# Tuning an antibody against SpoVG

The target is the putative septation protein SpoVG from Bacillota.

Target sequence: MKITDVRIRKIASEGKMKAIVSVTFENQFVVHDIKVIDGQNGLFIAMPSRKTPDGEFKDIAHPINSETRERLQQAILGEYEKVMQDSVDESMDFEEPLSPQELETSPVGSPVF

Starting antibody Fv, numbered sequentially along each chain: VH: QVQLVQSGAEVKKPGASVKVSCKASGYIFGDADINWVRQAPGQGLEWMGWIDPGDGMTNYAQKVQGRVTMTADTSTSTAYMDLRSLRSDDTAVYYCAREDPTVDPWIISVWGQGTTVTVSS VL: DIVMTQTPLSLSVTPGQPASISCKSSQSLKDTLGVNYLYWYLQKPGQPPQLLIYKASNRASGVPDRFSGSGSGTDFTLKISRVEAEDVGIYYCMQMYGVSYTFGQGTKVEIK

Predicted starting complex, target first:
């Protein structure tokens, strides 16, 4: 499944959540609200999630293997780093709370879902 | 058919606020961002910001940050732009515009008719 | 913000002759996948803007093939191969690469 577009929609100037991203696959399917998170061991991505009635957070879209997750993360973080070199600062107006996954400090080496 | 129909012209004094409405039809309102663009008399186009009606996320141009609030009411398929602390240089035609959901890139393609806001000094 | 600079700002064209408008950005509009987030709009007198070209070189639906866009990175061009009376108006380039979108100053195209 080919990544055909990576768009940095919003960049935060402060906090752990650094960017809101949309990714298009095969010029046919888009996933919105992927987040770039600054963890203790570096930047990582968090998939869009929804708070369930139980108060839990559940991803609404996610990679199902580590190879796909790594490709997606490299594409997104590569675009994020390029945009950050361009020194664009924007305020963020985001009212939805971060999920526990979005608040993680170091997901490196985490098992595949 | 996709349409964006805006509220009527407004005349305001400096220091007042204005709230322009943009009623959408012909598509699922939550599926596309609504952008606000203004144009002062005899001047070019100036992007003011966007709202995602699906979750209320907004992004504002730096020049109007702190004075603008963009909202959306999904029950009426209506977006709003509220501009506060008006100045004479806020006199402009205000457009709402929507992305084209049939095209891969985020493209501002369907425009409302415009709302003239006059701020008399 | 990314600054967009159009040249010329005004253009008088004999009907049937070509026209060319330049747009330069203060930084590259090209992403890591090679996509250029550059757009061209026409605002006819008394009307809202209408999209002509998206992602630098793609014509929007219903736009005549006499309109073409080209360029990459920081330098972009809109060409009209044969200007017609209905092409009169103000042409704007716009970028959506940055998180804040910006327009060029506009190029007024008139028939002489």
């Amino acid at each position: 499944m080919k990544i055909t577009d990576v768009r940095i929609r919003k960049i935060a100037s402060e906090g752990k959540m650094k960017a809101i991203v949309s990714v298009t696959f095969e010029n046919q399917f888009v996933v919105h609200d992927i987040k770039v998170i600054d963890g203790q061991n570096g930047l990582f991505i968090a998939m869009p999630s929804r708070k369930t009635p139980d108060g839990e957070f559940k991803d609404i879209a996610h990679p199902i293997n580590s190879e796909t997750r790594e490709r997606l993360q490299q594409a997104i973080l590569g675009e994020y780093e390029k945009v950050m070199q361009d020194s664009v600062d924007e305020s963020m107006d985001f009212e939805e709370p971060l999920s526990p996954q979005e608040l993680e400090t170091s997901p490196v080496g985490s098992p595949v879902f | 058919q996709v349409q964006l129909v805006q509220s009527g012209a407004e005349v305001k004094k400096p220091g007042a606020s204005v709230k322009v409405s943009c009623k959408a039809s012909g598509y699922i309102f939550g599926d596309a961002d609504i952008n606000w663009v203004r144009q002062a008399p005899g001047q070019g186009l100036e992007w003011m910001g966007w709202i995602d009606p699906g979750d209320g996320m907004t992004n504002y141009a730096q020049k109007v940050q702190g004075r603008v609030t963009m909202t959306a009411d999904t029950s009426t398929s209506t977006a709003y732009m509220d501009l506060r602390s008006l100045r004479s240089d806020d006199t402009a035609v205000y457009y709402c515009a929507r992305e084209d959901p049939t095209v891969d890139p985020w493209i501002i393609s369907v425009w409302g008719q415009g709302t003239t806001v006059t701020v008399s000094s | 913000d990314i600054v967009m600079t159009q040249t010329p700002l005004s253009l008088s064209v004999t009907p049937g002759q070509p026209a060319s408008i330049s747009c330069k950005s203060s930084q590259s509009l090209k992403d890591t996948l090679g996509v250029n987030y550059l757009y061209w709009y026409l605002q006819k007198p008394g009307q809202p803007p209408q999209l002509l070209i998206y992602k630098a070189s793609n014509r929007a639906s219903g736009v005549p093939d006499r309109f073409s866009g080209s360029g990459s990175g920081t330098d972009f061009t809109l060409k009209i191969s044969r200007v017609e009376a209905e092409d009169v108006g103000i042409y704007y380039c716009m970028q959506m690469y940055g998180v804040s979108y910006t327009f060029g100053q506009g190029t007024k195209v008139e028939i002489k």

Every structure here, and every verdict on whether a mutation raises, lowers or preserves binding, comes from computation rather than measurement.

## The light-chain loops and the target's first strand

If heavy-chain Asp104Gly and light-chain Met96Asn and Tyr101Pro are made, binding is predicted to stay about the same. Gly104 removes a negative charge near target Asp5. Pro101 gives up a hydrogen bond to target Arg7 while Asn96 adds one, so the changes may cancel. The starting design remains the baseline, the best design so far.

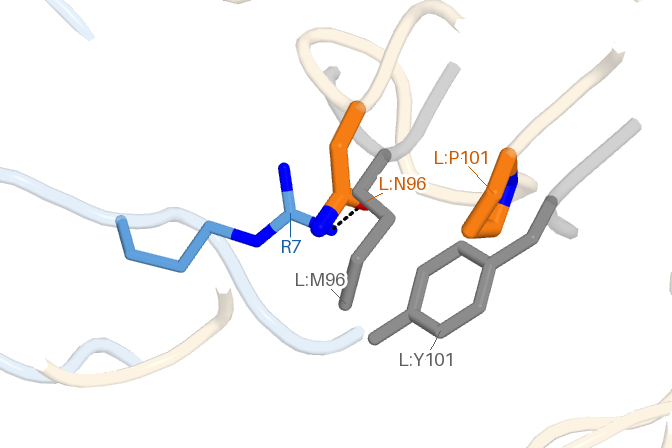
Light-chain Met96Asn and Tyr101Pro beside target Arg7, with old side chains gray, new ones orange and the target blue. These views use one predicted model apiece and draw its polar contacts as dashes; a bond that most other predictions lack is treated as absent in the text.

Once light-chain Ser100Arg and Tyr101Asp are made, the modelled interaction is roughly preserved. Arg100 forms a salt bridge with target Glu90, but Asp101 hardly reaches target Arg7, which the tyrosine hydrogen-bonded. This looks like another even trade, and the baseline stays.

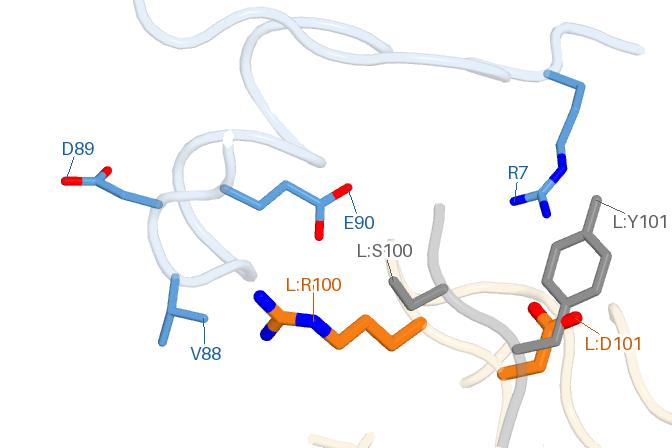
Light-chain Ser100Arg and Tyr101Asp with target Arg7, Asp89 and Glu90.

Predicted engagement wanes with heavy-chain Asn59Ser and light-chain Leu33Glu. The mutant has no reliable pose, so only the old contacts offer clues. Asn59 merely grazes the target, whereas Leu33 rests against target Ile3, Thr4 and Asp5, where a glutamate could sacrifice packing and meet a like charge.

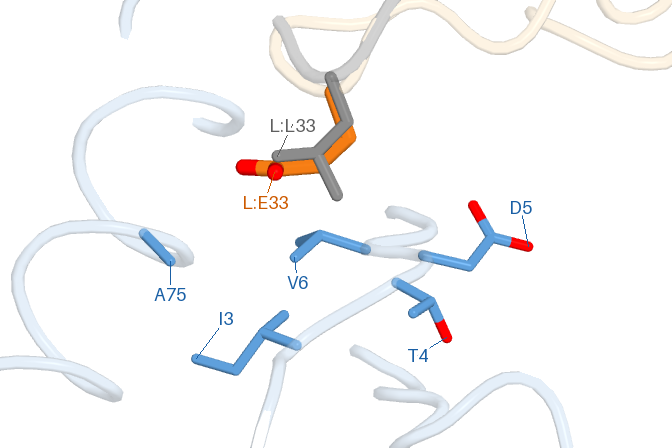
Light-chain Leu33Glu laid onto the baseline pose, near target Ile3, Thr4 and Asp5.

## The charged surface around target Arg7

As for heavy-chain Asn59Arg and Trp106Asp with light-chain Tyr97Arg, the antibody is predicted to bind better. Arg59 forms a salt bridge with target Asp89. Asp106 trades the tryptophan's packing against target Ser22 and Val30 for salt bridges to Arg7 and Arg9. Arg97 swaps a hydrogen bond to target Lys82 for a salt bridge to Glu79.

The pose also shifts, pairing heavy-chain Asp52 and Asp55 with target Lys10. Better charge matching plausibly helps, though no single mutation can claim the credit. This mutant becomes the baseline.

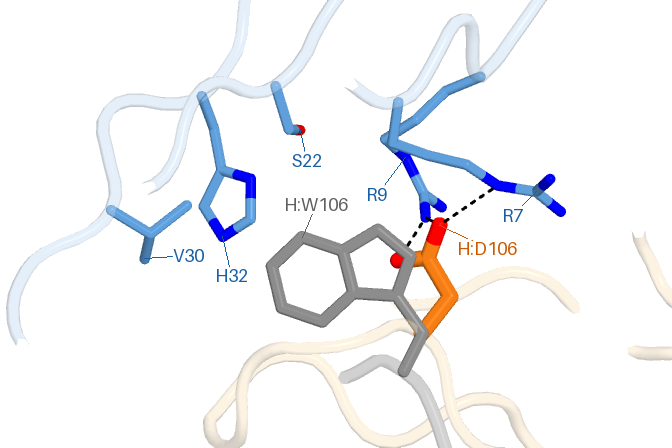
Heavy-chain Trp106Asp among target Arg7, Arg9, Ser22 and Val30.

The mutant with heavy-chain Glu99Tyr and light-chain Leu33His and Tyr37Gln is expected to engage far less strongly than the baseline. No dependable structure emerges, but all three original residues had jobs. Glu99 paired with target Arg9, Leu33 lay against the strand, and Tyr37 hydrogen-bonded to target Asp5 while leaning on Arg7.

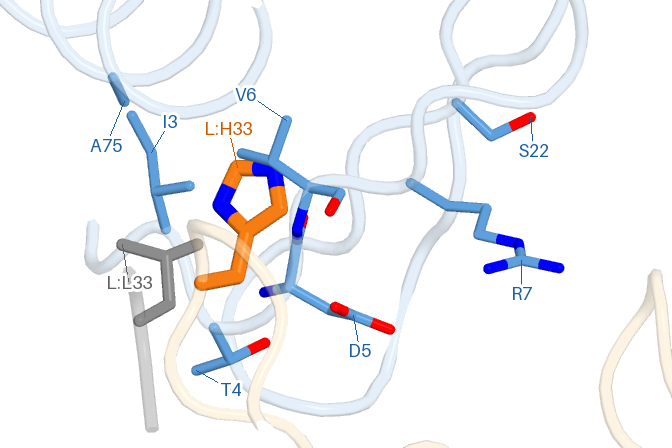
Light-chain Leu33His overlaid on the baseline pose, beside target Ile3, Asp5 and Val6.

If heavy-chain Asp52Glu and Asp106Asn are made, binding is expected to suffer. The longer Glu52 loses the salt bridge to target Lys10 and sits near the like-charged target Asp33. Neutral Asn106 hydrogen-bonds to target Asp5 and Arg7 but forfeits both arginine salt bridges. Poorer charge pairing is a likely cause.

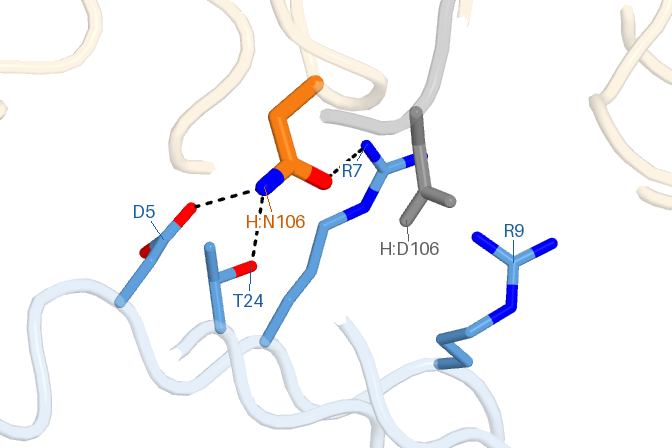
Heavy-chain Asp106Asn with target Asp5, Arg7 and Arg9.

Once heavy-chain Gly56Glu and Asp104Lys and light-chain Tyr37Leu are made, the computed interaction is badly undermined. Gly56 had no stable contact, and a lysine at 104 might seem to suit nearby target Asp5. Leucine, however, cannot reproduce Tyr37's hydrogen bond to that aspartate. Without a trustworthy pose, the cause stays uncertain.

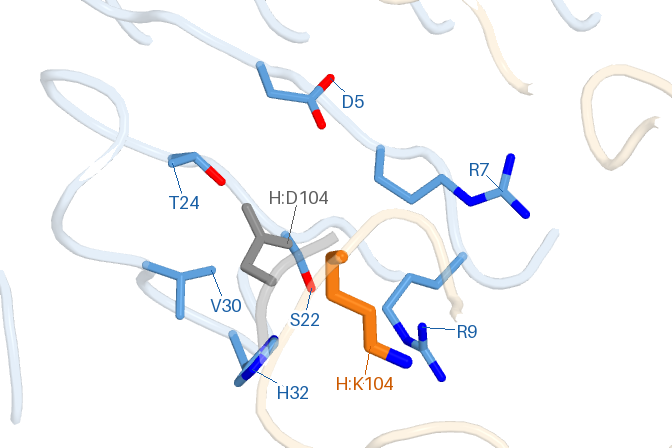
Heavy-chain Asp104Lys placed on the baseline pose, with target Asp5, Arg7 and Thr24.

Predicted engagement intensifies greatly with heavy-chain Asp106Trp and light-chain Asp31Asn. The restored tryptophan replaces salt bridges with packing across target Arg7, Arg9 and Ser22. Asp31 sat close to two target acids, Asp5 and Glu79. Asn31 keeps its shape without the charge, hydrogen-bonding to target Asp5 and the Val6 backbone.

Both mutations enter the baseline. Relief of repulsion and broader packing may each contribute, and the earlier gain need not have come from Asp106.

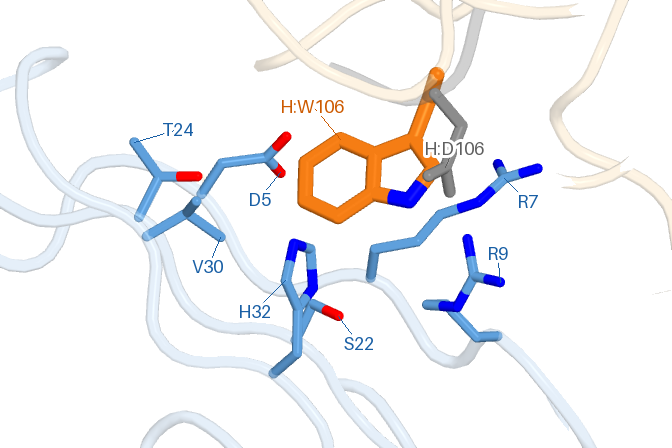
Heavy-chain Asp106Trp against target Arg7, Arg9 and Ser22.

As for heavy-chain Met57Gln with light-chain Tyr37Arg and Met96Trp, the antibody ends up with worse predicted binding. Gln57 loses the packing against target Lys10. Arg37 gains a salt bridge to target Asp5 but brings positive charge beside Arg7. Trp96 adds packing against that arginine, while light-chain Tyr101 loses its hydrogen bond to it. Where opposite target charges sit together, attracting one may mean repelling the other.

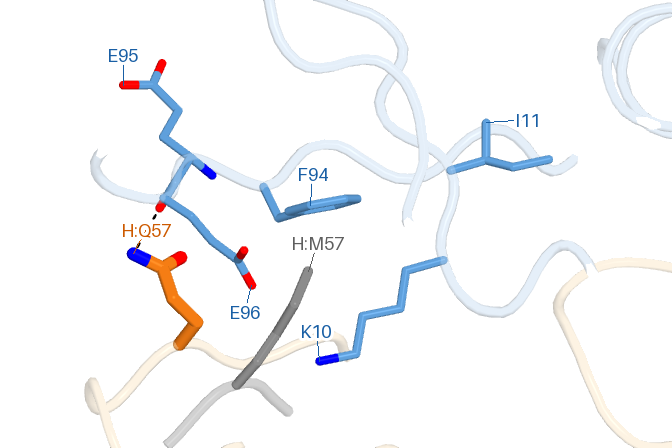
Heavy-chain Met57Gln near target Lys10, Phe94 and Glu95.

## The target helix and the neighbouring strand

The light-chain Asn31Tyr, Met96Asp and Arg97Lys mutant is computed to engage far less strongly than the baseline. Tyr31 still touches target Glu79 but loses both of asparagine's hydrogen bonds. The pose shifts, and Lys97 pairs with target Asp86 instead of Glu79. A new salt bridge from Asp96 to target Arg7 apparently cannot compensate.

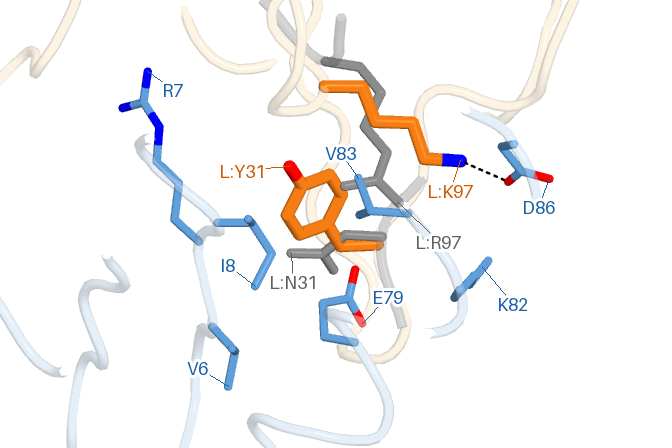
Light-chain Asn31Tyr and Arg97Lys with target Val6, Glu79 and Asp86.

If heavy-chain Arg59Asn and Thr102Asn are made, predicted binding is essentially untouched. Arg59 has no lasting target contact in this baseline, and neither does Thr102 or either replacement, which probably explains the indifference. The baseline keeps Arg59.

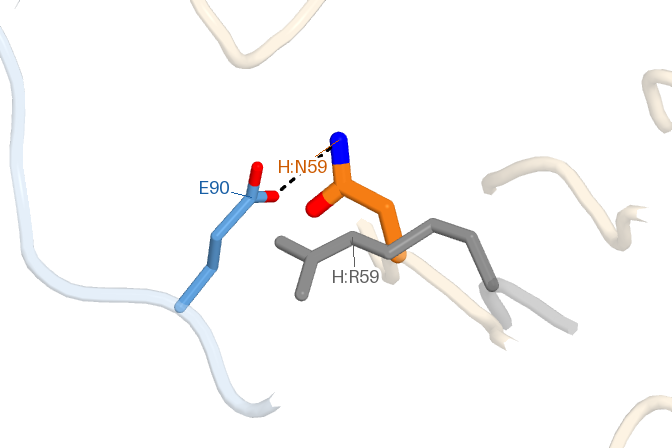
Heavy-chain Arg59Asn with target Glu90.

Once light-chain Leu33Val, Lys55Arg and Met96Asp are made, the modelled interaction weakens. Leu33 spanned target Ile3 through Val6, but the shorter valine reaches only Asp5. Position 55 loses a marginal contact, and Asp96 again pairs with target Arg7. Lost packing may outweigh the added polar contacts, although Asp96 could carry its own cost.

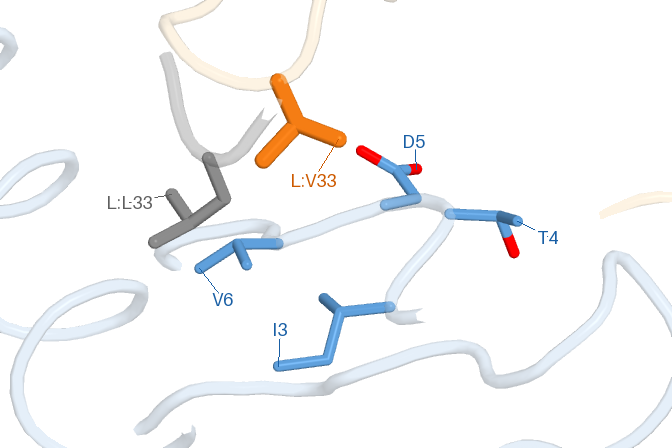
Light-chain Leu33Val along target Ile3, Thr4, Asp5 and Val6.

Computed engagement persists about unchanged with light-chain Met96Asn and Arg97Tyr. Position 96 keeps its hydrogen bond to target Arg7, made through the antibody's backbone. Tyr97 replaces the salt bridge to target Glu79 with hydrogen bonds to Glu79 and Lys82, seemingly a fair exchange. Neither mutation is carried forward.

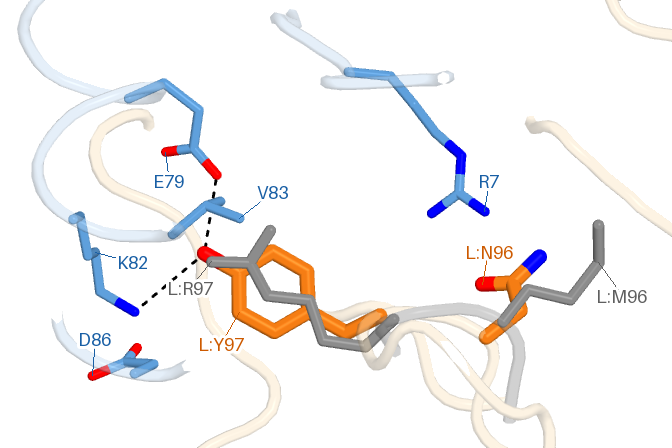
Light-chain Met96Asn and Arg97Tyr with target Arg7, Glu79 and Lys82.

As for light-chain Thr32Asn, Met96Leu and Tyr101Arg, the antibody is expected to bind worse. Asn32 reaches the backbone of target Gly78 but loses threonine's side-chain hydrogen bond to Glu79 and its packing against Lys82. Leu96 keeps the backbone bond to target Arg7, while Arg101 replaces a hydrogen bond to that residue with a like charge. Either the helix losses or that repulsion could be responsible.

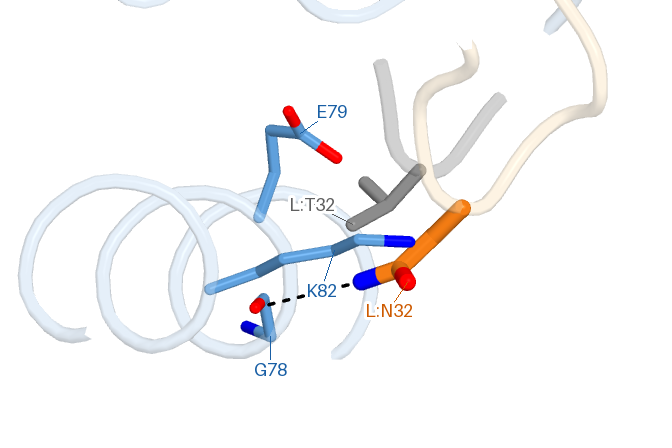
Light-chain Thr32Asn beside target Gly78, Glu79 and Lys82.

## Target Lys10 and the acidic stretch around Glu90

The light-chain Gly98Arg and Val99Leu mutant is predicted to engage more strongly than the baseline. Gly98 made no stable contact, and Val99 only brushed target Ile11. Now Arg98 lies against target Glu90, while Leu99 nestles among target Arg9, Ile11 and Glu90 and hydrogen-bonds to Glu90 through its own backbone. Heavy-chain Arg59 also gains hydrogen bonds to this loop's backbone. The larger side chains seem to fill unused space, and both join the baseline.

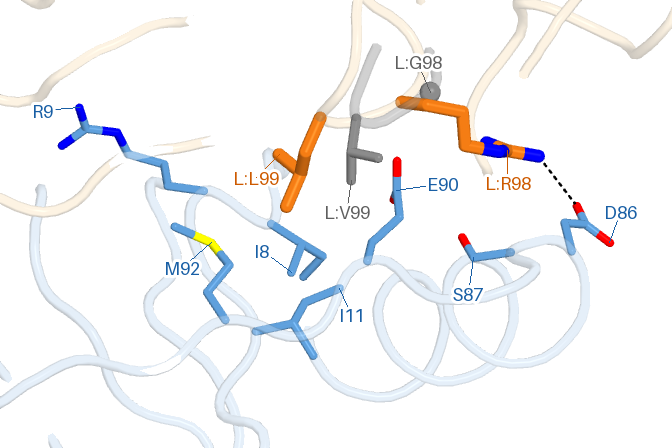
Light-chain Gly98Arg and Val99Leu among target Arg9, Ile11 and Glu90.

If heavy-chain Asp52Thr and Arg59Ile are made, binding is expected to hold about steady. Thr52 gives up the salt bridge to target Lys10. Ile59 trades hydrogen bonds to the target backbone at Asp89 through Ser91 for packing against Met92. That packing, with a new backbone bond from light-chain Ser100 to target Glu90, may offset the losses. The baseline stays.

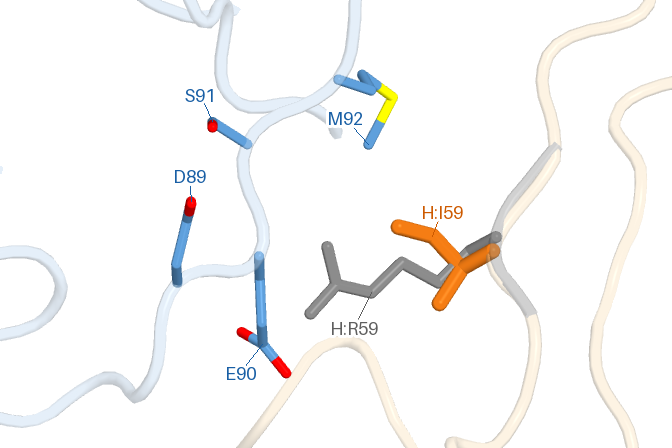
Heavy-chain Arg59Ile beside target Asp89, Glu90, Ser91 and Met92.

Once heavy-chain Asp55Glu and light-chain Asn31Arg are made, the predicted interaction is severely undermined. Glu55 leaves target Lys10 for Lys35, and Arg31 abandons the strand hydrogen bonds for salt bridges to target Glu79 and Asp86. The pose shifts, costing light-chain Thr32 its backbone bond and Arg97 its salt bridge to target Glu79. The new charge pairs appear to displace a more valuable network.

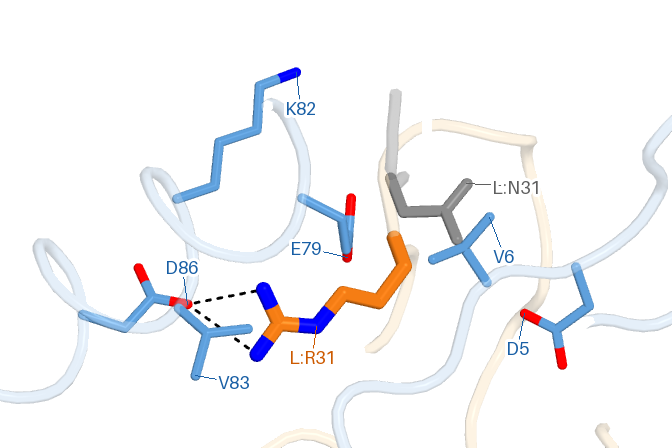
Light-chain Asn31Arg with target Asp5, Val6, Glu79 and Asp86.

## The whole interface

The best design overall carries heavy-chain Asn59Arg and light-chain Asp31Asn, Tyr97Arg, Gly98Arg and Val99Leu. It is predicted to bind far better than the start, with a confidently modelled interface.

Final sequence: VH: QVQLVQSGAEVKKPGASVKVSCKASGYIFGDADINWVRQAPGQGLEWMGWIDPGDGMTRYAQKVQGRVTMTADTSTSTAYMDLRSLRSDDTAVYYCAREDPTVDPWIISVWGQGTTVTVSS VL: DIVMTQTPLSLSVTPGQPASISCKSSQSLKNTLGVNYLYWYLQKPGQPPQLLIYKASNRASGVPDRFSGSGSGTDFTLKISRVEAEDVGIYYCMQMRRLSYTFGQGTKVEIK

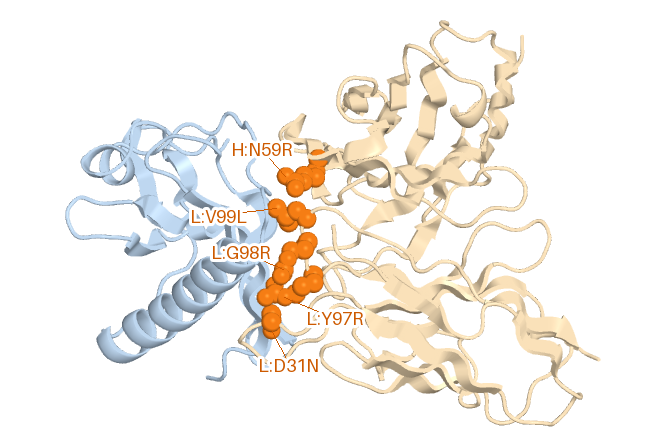
The final complex, with the target pale blue, the antibody pale orange and side chains that differ from the start as orange spheres.

Because mutations came in groups, preferences at single positions are inferences. Along the target's first strand, the predictions favor a small, neutral hydrogen-bonder at light-chain 31, leucine's reach at 33 and tyrosine at 37. Every mutant replacing Leu33 or Tyr37 fares worse. Heavy-chain Trp106 supplies a broad aromatic face for target Arg7 and Arg9, while heavy-chain aspartates 33, 52 and 55 meet target Arg9 and Lys10.

At the helix, the predictions favor light-chain Thr32 and a partner for target Glu79 at light-chain 97, either arginine or tyrosine. Near target Glu90, they favor the added bulk of light-chain Arg98 and Leu99, while heavy-chain 59 is more forgiving.

They argue against charged or bulky residues at light-chain 31, arginines beside target Arg7, and longer acids at heavy-chain 52 or 55. Above all, they discourage adding salt bridges at the expense of the light chain's packing and hydrogen bonds along target Ile3 to Arg7.